# Side-chain replacements in a minibinder against a Pseudomonas type III secretion protein

The surface that the binder covered on this Pseudomonas type III secretion protein was largely helical and hydrophobic, with a few polar side chains among the nonpolar ones. The binder, 63 residues long, lay against it with two helices joined by a loop. Every structure and binding outcome described here was predicted by computation, and none was measured.

Target sequence: MLASRSLTLTPNRSTVNEPLLRREVLAQSLLAEELLDDARAQAQAIFDTAQAEVQALRQRCEAEARAEVWKQAQGLLDDLRQQREVTLASIVEAAQELVQQALEIVLDELPDDKKVSAVLRQLTLAISNEESALIYCHPDQLTQLAHSLQEQGQRGWTLRGEPSLAPDALSLRTEQGDFSLSWSALQQHIWP

Starting binder: MSEEELRRRARRYLDELVRAVMDILFSGRYSLEEMGRLVRREAKRAIEEIARAFVEYFREQRR

Predicted structure:
Amino acid sequence: MLASRSLTLTPNRSTVNEPLLRREVLAQSLLAEELLDDARAQAQAIFDTAQAEVQALRQRCEAEARAEVWKQAQGLLDDLRQQREVTLASIVEAAQELVQQALEIVLDELPDDKKVSAVLRQLTLAISNEESALIYCHPDQLTQLAHSLQEQGQRGWTLRGEPSLAPDALSLRTEQGDFSLSWSALQQHIWP
Amino acid sequence: MSEEELRRRARRYLDELVRAVMDILFSGRYSLEEMGRLVRREAKRAIEEIARAFVEYFREQRR
Repeated sequence: MLASRSLTLTPNRSTVNEPLLRREVLAQSLLAEELLDDARAQAQAIFDTAQAEVQALRQRCEAEARAEVWKQAQGLLDDLRQQREVTLASIVEAAQELVQQALEIVLDELPDDKKVSAVLRQLTLAISNEESALIYCHPDQLTQLAHSLQEQGQRGWTLRGEPSLAPDALSLRTEQGDFSLSWSALQQHIWP
Repeated sequence: MSEEELRRRARRYLDELVRAVMDILFSGRYSLEEMGRLVRREAKRAIEEIARAFVEYFREQRR
């Protein structure tokens, strides 16, 4: 786009011999200024292009860096999630082991009189409608079992020693049939 | 929570388990099948409480 510009000449003299020379000098000067302006415009365009290319490169490098950081971060987050699940499972296993040990202590270390009383109570529940029964127990348990029967108020039940029975076992003979239970069987059913 | 508090809470939950199991076994109110079900339920409850206490302990140790 050509810009129209007025040149202001000084109002004073101009020699006739000089007008052509002045006109040629002005034309050459205007052409030189136009060439310089074009050169400056090209230099500015090169600089602007280079700056845009640097900015585009910086933006691509930043995007690639953000993507790589996110990829590695996602990998770390997935690893942490998996590690948390393994840790939680290990905590549950430790709690299970503590509870297992507590139950083993309770079930295995009870005094024999408590074990026999528990077995007797379960047999009593199973045949609660029987008014008479014959109980067989190991001879070593006769005194304790007699005490337990008295505490429960069982009057029609007769005790008899049977050396072939395990010390933790009771056997009942009733009109409905024979029933047998041991602490070992009870324990195995409660907590296998 | 501190390690001492963790141990105290775990002991309390185990003591509660033992007392509950003793009541189940010796109350005379439960059949053998019911005793097994109730003991397993109490054990599960104790495991969950102890595991929760461990989780709280390890979470606080991270910061």

Each round applied replacements to the incumbent, the best design up to that point. Residues numbered 63 or below are the binder's here, and higher numbers are the target's.

## Round 1: L25I

L25, in the binder's first helix, rested against target I190. The binder bearing L25I was predicted to stick about as well as the starting design, which remained the incumbent. Isoleucine kept I190 and reached W183, suggesting that the site accepted either branched shape.

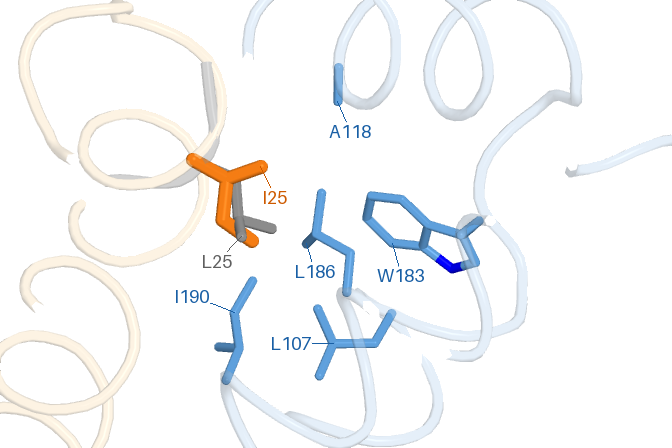
L25I near target W183, L186 and I190, with the old side chain in gray, the new one in orange and target residues in blue. Dashes in these pictures mark polar contacts in a single prediction; the text follows the consensus of the predictions, so the two can differ.

## Round 2: F54I

F54, in the second helix, lay against target I91 and L98. With F54I in place, predicted binding was about the same, and the incumbent stayed. Isoleucine touched only I91, so neither the ring nor its reach to L98 appeared essential.

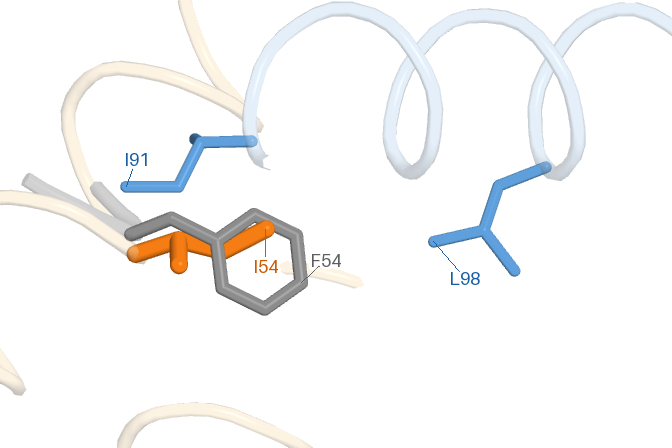
F54I beside target I91 and L98.

## Round 3: L25F

L25F put an aromatic ring in place of the leucine facing target I190. The replacement weakened predicted binding and was discarded. No reliable bound arrangement emerged, perhaps because the rigid ring fitted poorly where leucine and isoleucine had sat.

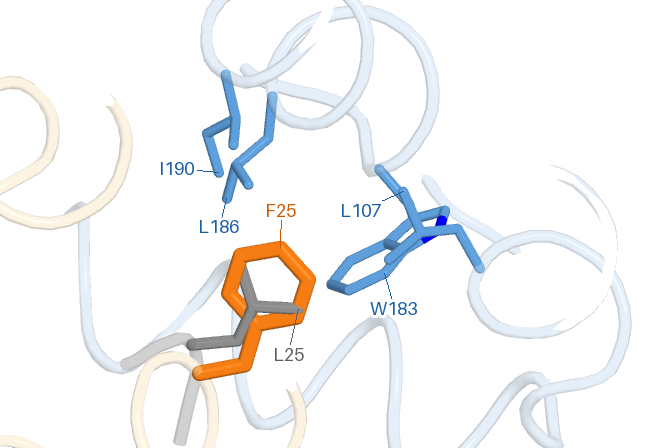
L25F among target L107, W183, L186 and I190.

## Round 4: L17M

L17, in the first helix, contacted target V99 and L103. In terms of predicted binding, L17M was neither a gain nor a loss, and it was not kept. The binder's placement was uncertain, however, leaving the tie doubtful and without a structural explanation.

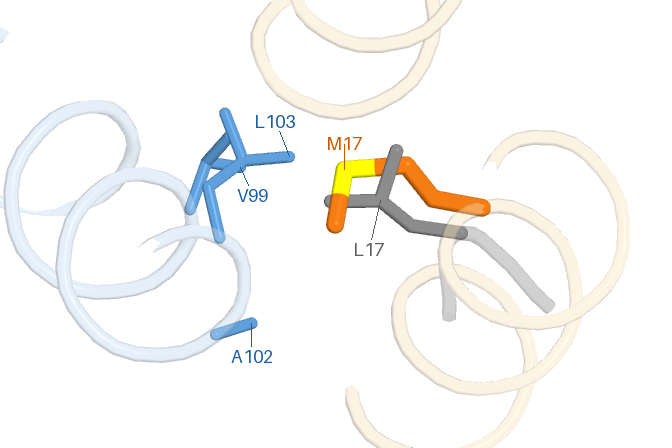
L17M near target V99, A102 and L103.

## Round 5: L32M/G36A/I47T/R62N

These replacements all fell in the second helix. L32 lay against target L186 and H189, with backbone hydrogen bonds to Q122 and H189. G36 grazed H189 and I190, I47 contacted A95, Q96 and V99, and R62 had no lasting partner.

The binder bearing L32M/G36A/I47T/R62N was predicted to stick better and became the incumbent. M32 lost the hydrogen bond to H189 but added packing against Q122 and L181. T47 gave up V99 and F54 lost L98, while A36 and N62 gained no contacts. Methionine's reach or alanine's preference for helices may have helped, but no replacement could be credited individually.

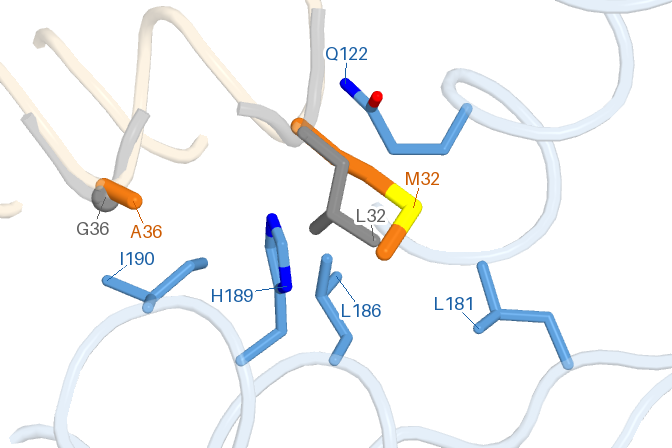
L32M and G36A with target Q122, L181, L186, H189 and I190.

## Round 6: M22L/E33D

M22, in the first helix, touched target L110, while E33, in the second, hydrogen-bonded to H189. With M22L/E33D in place, modelled binding was stronger, and both were carried forward. L22 lay against V106 instead, and D33 preserved the hydrogen bond. Shorter, less flexible side chains may have been easier to hold in position, although their contributions were not separated.

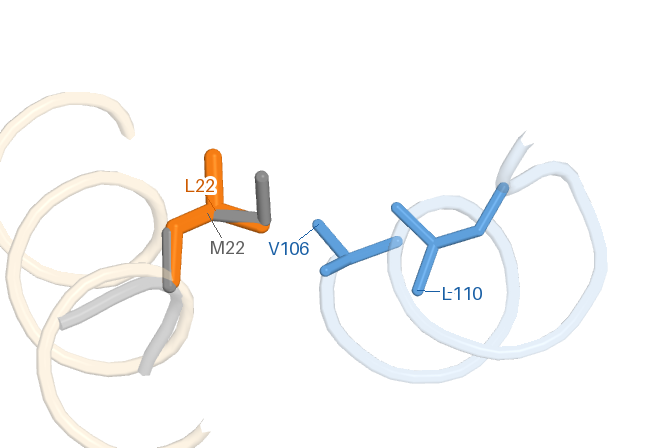
M22L beside target V106 and L110.

## Round 7: M32F

M32 contacted target Q122, L181, L186 and H189. M32F greatly weakened predicted binding, so methionine stayed. Phenylalanine kept the backbone hydrogen bond to Q122 but lost L181, while binder R40 gained a hydrogen bond to the H189 backbone. Since the earlier leucine had also missed L181, ring bulk was a likelier cause than that loss alone.

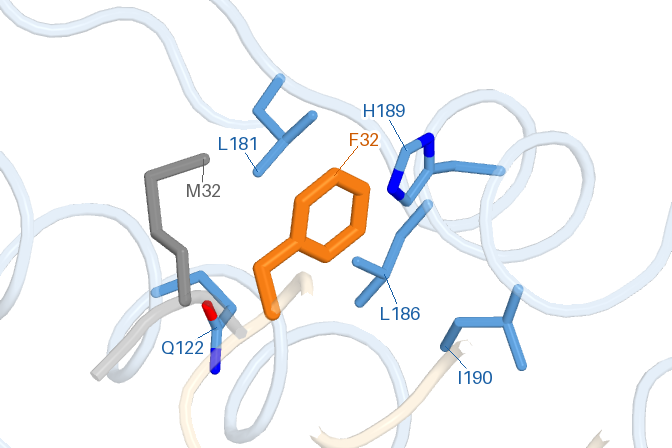
M32F among target Q122, L181, L186 and H189.

## Round 8: L17Y/V39A

L17 lay against target V99 and L103, and V39, in the second helix, against I190. In terms of predicted binding, L17Y/V39A was a step backward and was dropped. Tyrosine kept the same partners, but A39 shifted to W191, which binder R40 and A43 ceased to contact. Either crowding at 17 or lost packing around 39 could have been responsible.

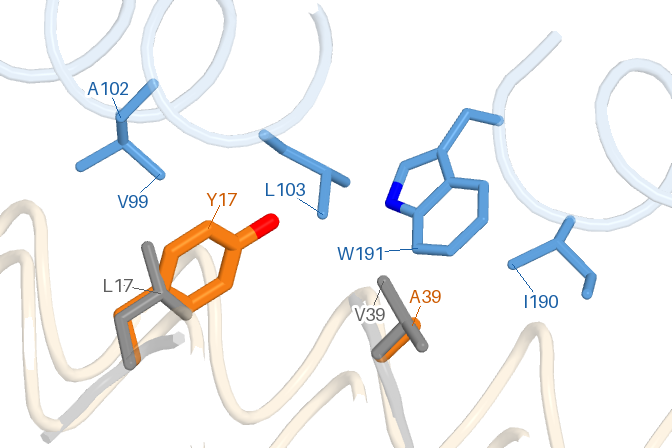
L17Y and V39A with target V99, L103, I190 and W191.

## Round 9: L17V

L17V shortened the side chain touching target V99 and L103. The binder bearing it was predicted to stick better and became the incumbent. Valine only brushed L103, but L25 gained contact with I190, and V39 moved from I190 to W191, which R40 left. Less bulk at 17 may have let the helices settle differently, consistent with the lack of gain from methionine and from the tyrosine-containing pair.

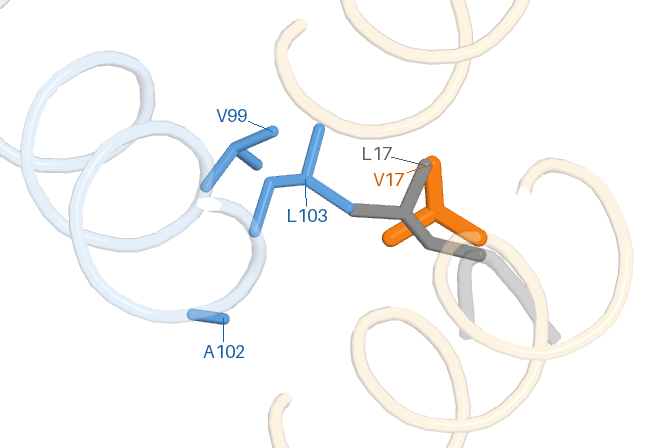
L17V near target V99, A102 and L103.

## Round 10: L22W/L25M/Y30M/V39F

L22 now only skimmed target V106 and L110, L25 contacted I190, and V39 contacted W191. The backbone of Y30, in the loop, hydrogen-bonded to Q122. With L22W/L25M/Y30M/V39F in place, predicted binding was far weaker, and the incumbent stood. The binder could not be placed with confidence. The new rings at 22 and 39 may have overfilled the interface, but the cause was not isolated.

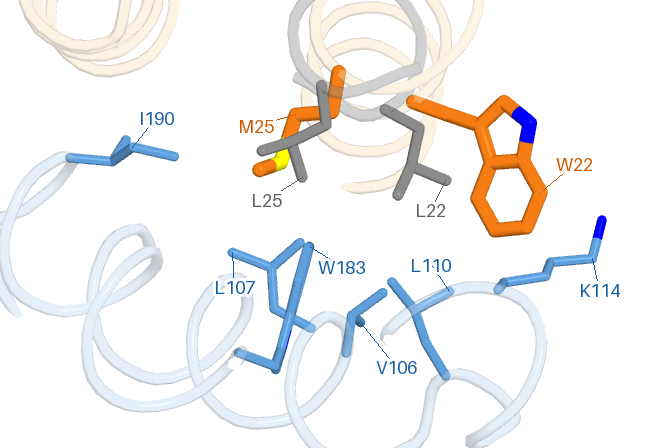
L25M and L22W near target V106, L110, W183 and I190.

## Round 11: L25R

L25R substituted a charged side chain for the leucine against target I190. It sharply weakened predicted binding and was rejected. No dependable bound structure resulted, plausibly because a long, charged residue would be costly to bury among hydrophobic neighbours.

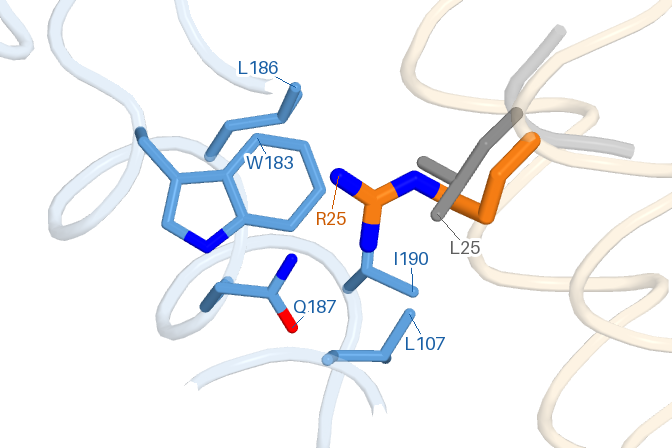
L25R among target L107, W183, L186 and I190.

## Round 12: F26Y

F26, in the first helix, lay against target L110, K114 and A118. In terms of predicted binding, F26Y was neither a gain nor a loss, and phenylalanine was retained. Tyrosine kept only K114, while L25 exchanged I190 for A118 and W183. That repacking may have offset the lost contacts.

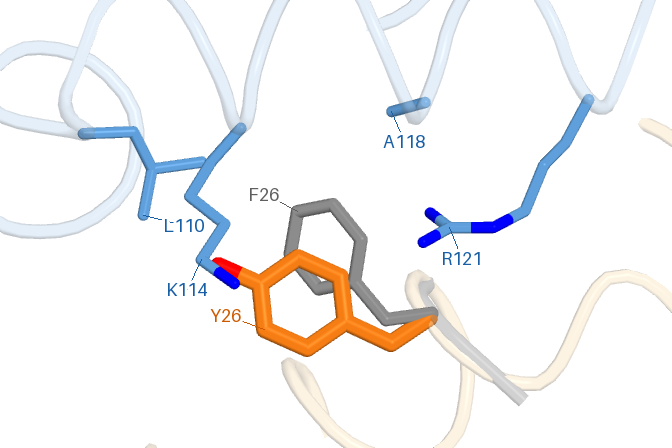
F26Y with target L110, K114, A118 and R121.

## Round 13: V18G

V18, in the first helix, rested on target V106. The binder bearing V18G was predicted to stick better and became the incumbent. Glycine scarcely touched L103 and V106, but L14 gained A102, V17 gained firmer contact with L103, and L22 settled against L110. Although glycine usually destabilizes helices, removing the side chain probably allowed a closer approach.

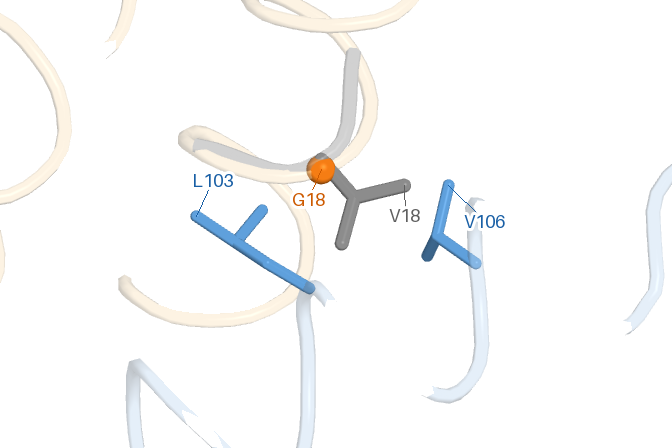
V18G facing target L103 and V106.

## Round 14: L25I/F58L

L25 by now contacted target A118 and W183, while F58, late in the second helix, contacted I91. With L25I/F58L in place, computed binding was about the same, and neither was adopted. I25 touched W183 and I190, and V39 regained I190, whereas L58 barely reached I91 and V55 lost it. These changes may have cancelled or simply mattered little.

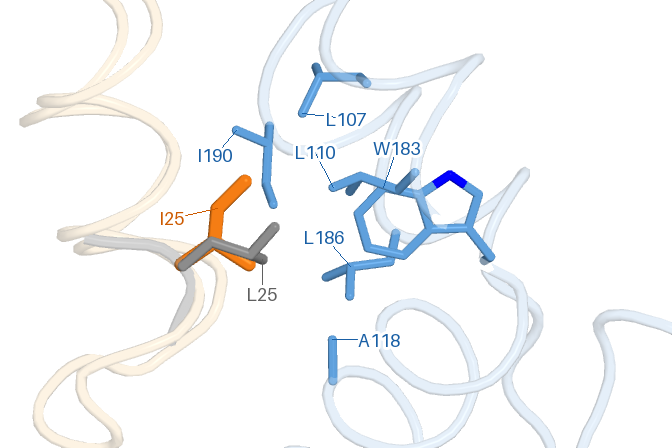
L25I among target A118, W183, L186 and I190.

## Round 15: L22A/A36V

L22 lay against target V106 and L110, and A36 against H189. L22A/A36V severely weakened predicted binding and was discarded. The binding geometry was unresolved. Alanine may have left a gap at 22, or valine may have crowded H189.

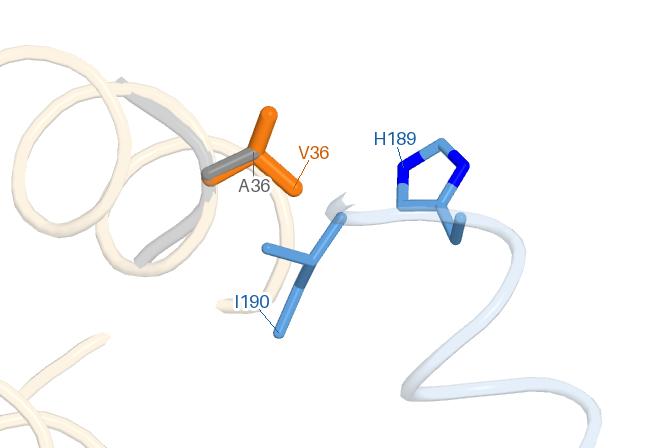
A36V beside target H189 and I190.

## Round 16: I50M

I50, in the second helix, contacted target A95. In terms of predicted binding, I50M was neither an advance nor a setback, and isoleucine stayed. Methionine also reached L98, suggesting that extra packing there offered little.

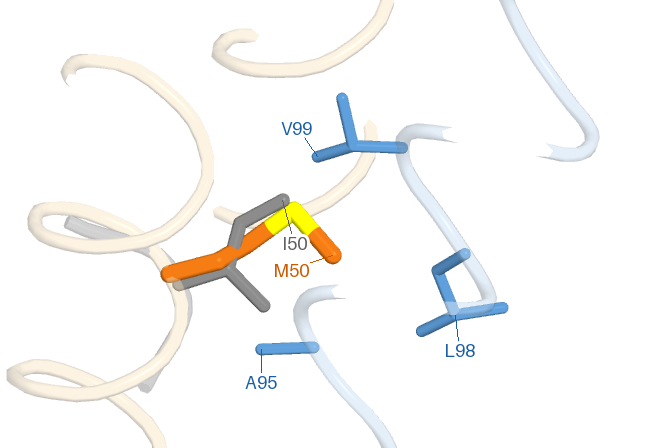
I50M near target A95, L98 and V99.

## The resulting design

The best design was the incumbent from round 13, carrying L17V/V18G/M22L/L32M/E33D/G36A/I47T/R62N. It was predicted to bind far better than the starting design, with a confidently modelled interface.

Final binder: MSEEELRRRARRYLDEVGRAVLDILFSGRYSMDEMARLVRREAKRATEEIARAFVEYFREQNR

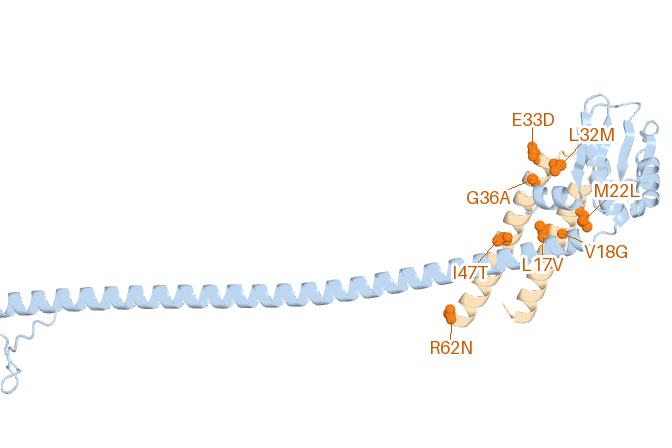
The whole final complex, with the target in pale blue, the binder in pale orange and side chains that differ from the start as orange spheres.

## What the target wants from a binder

The predictions favored small residues at binder positions 17 and 18, opposite target L103 and V106, flanked by leucines at 14 and 22. Position 25, against A118 and W183, suited leucine or isoleucine, while 26 accepted phenylalanine or tyrosine near K114.

Around target Q122 and H189, the favored arrangement combined backbone hydrogen bonds from 30 and 32, a flexible methionine at 32, a hydrogen-bonding aspartate at 33 and alanine at 36, although those side chains arrived in combinations. M35 covered I190, and V39 and A43 covered W191. Toward I91 and A95, positions 50, 54 and 58 tolerated the hydrophobic alternatives tried.

The predictions argued most clearly against arginine or phenylalanine at 25 and phenylalanine at 32. Aromatics at 17, 22 or 39, alanine at 22 or 39, and valine at 36 warranted caution, having lost only in combinations. Overall, the models favored a close fit of modest side chains over added bulk.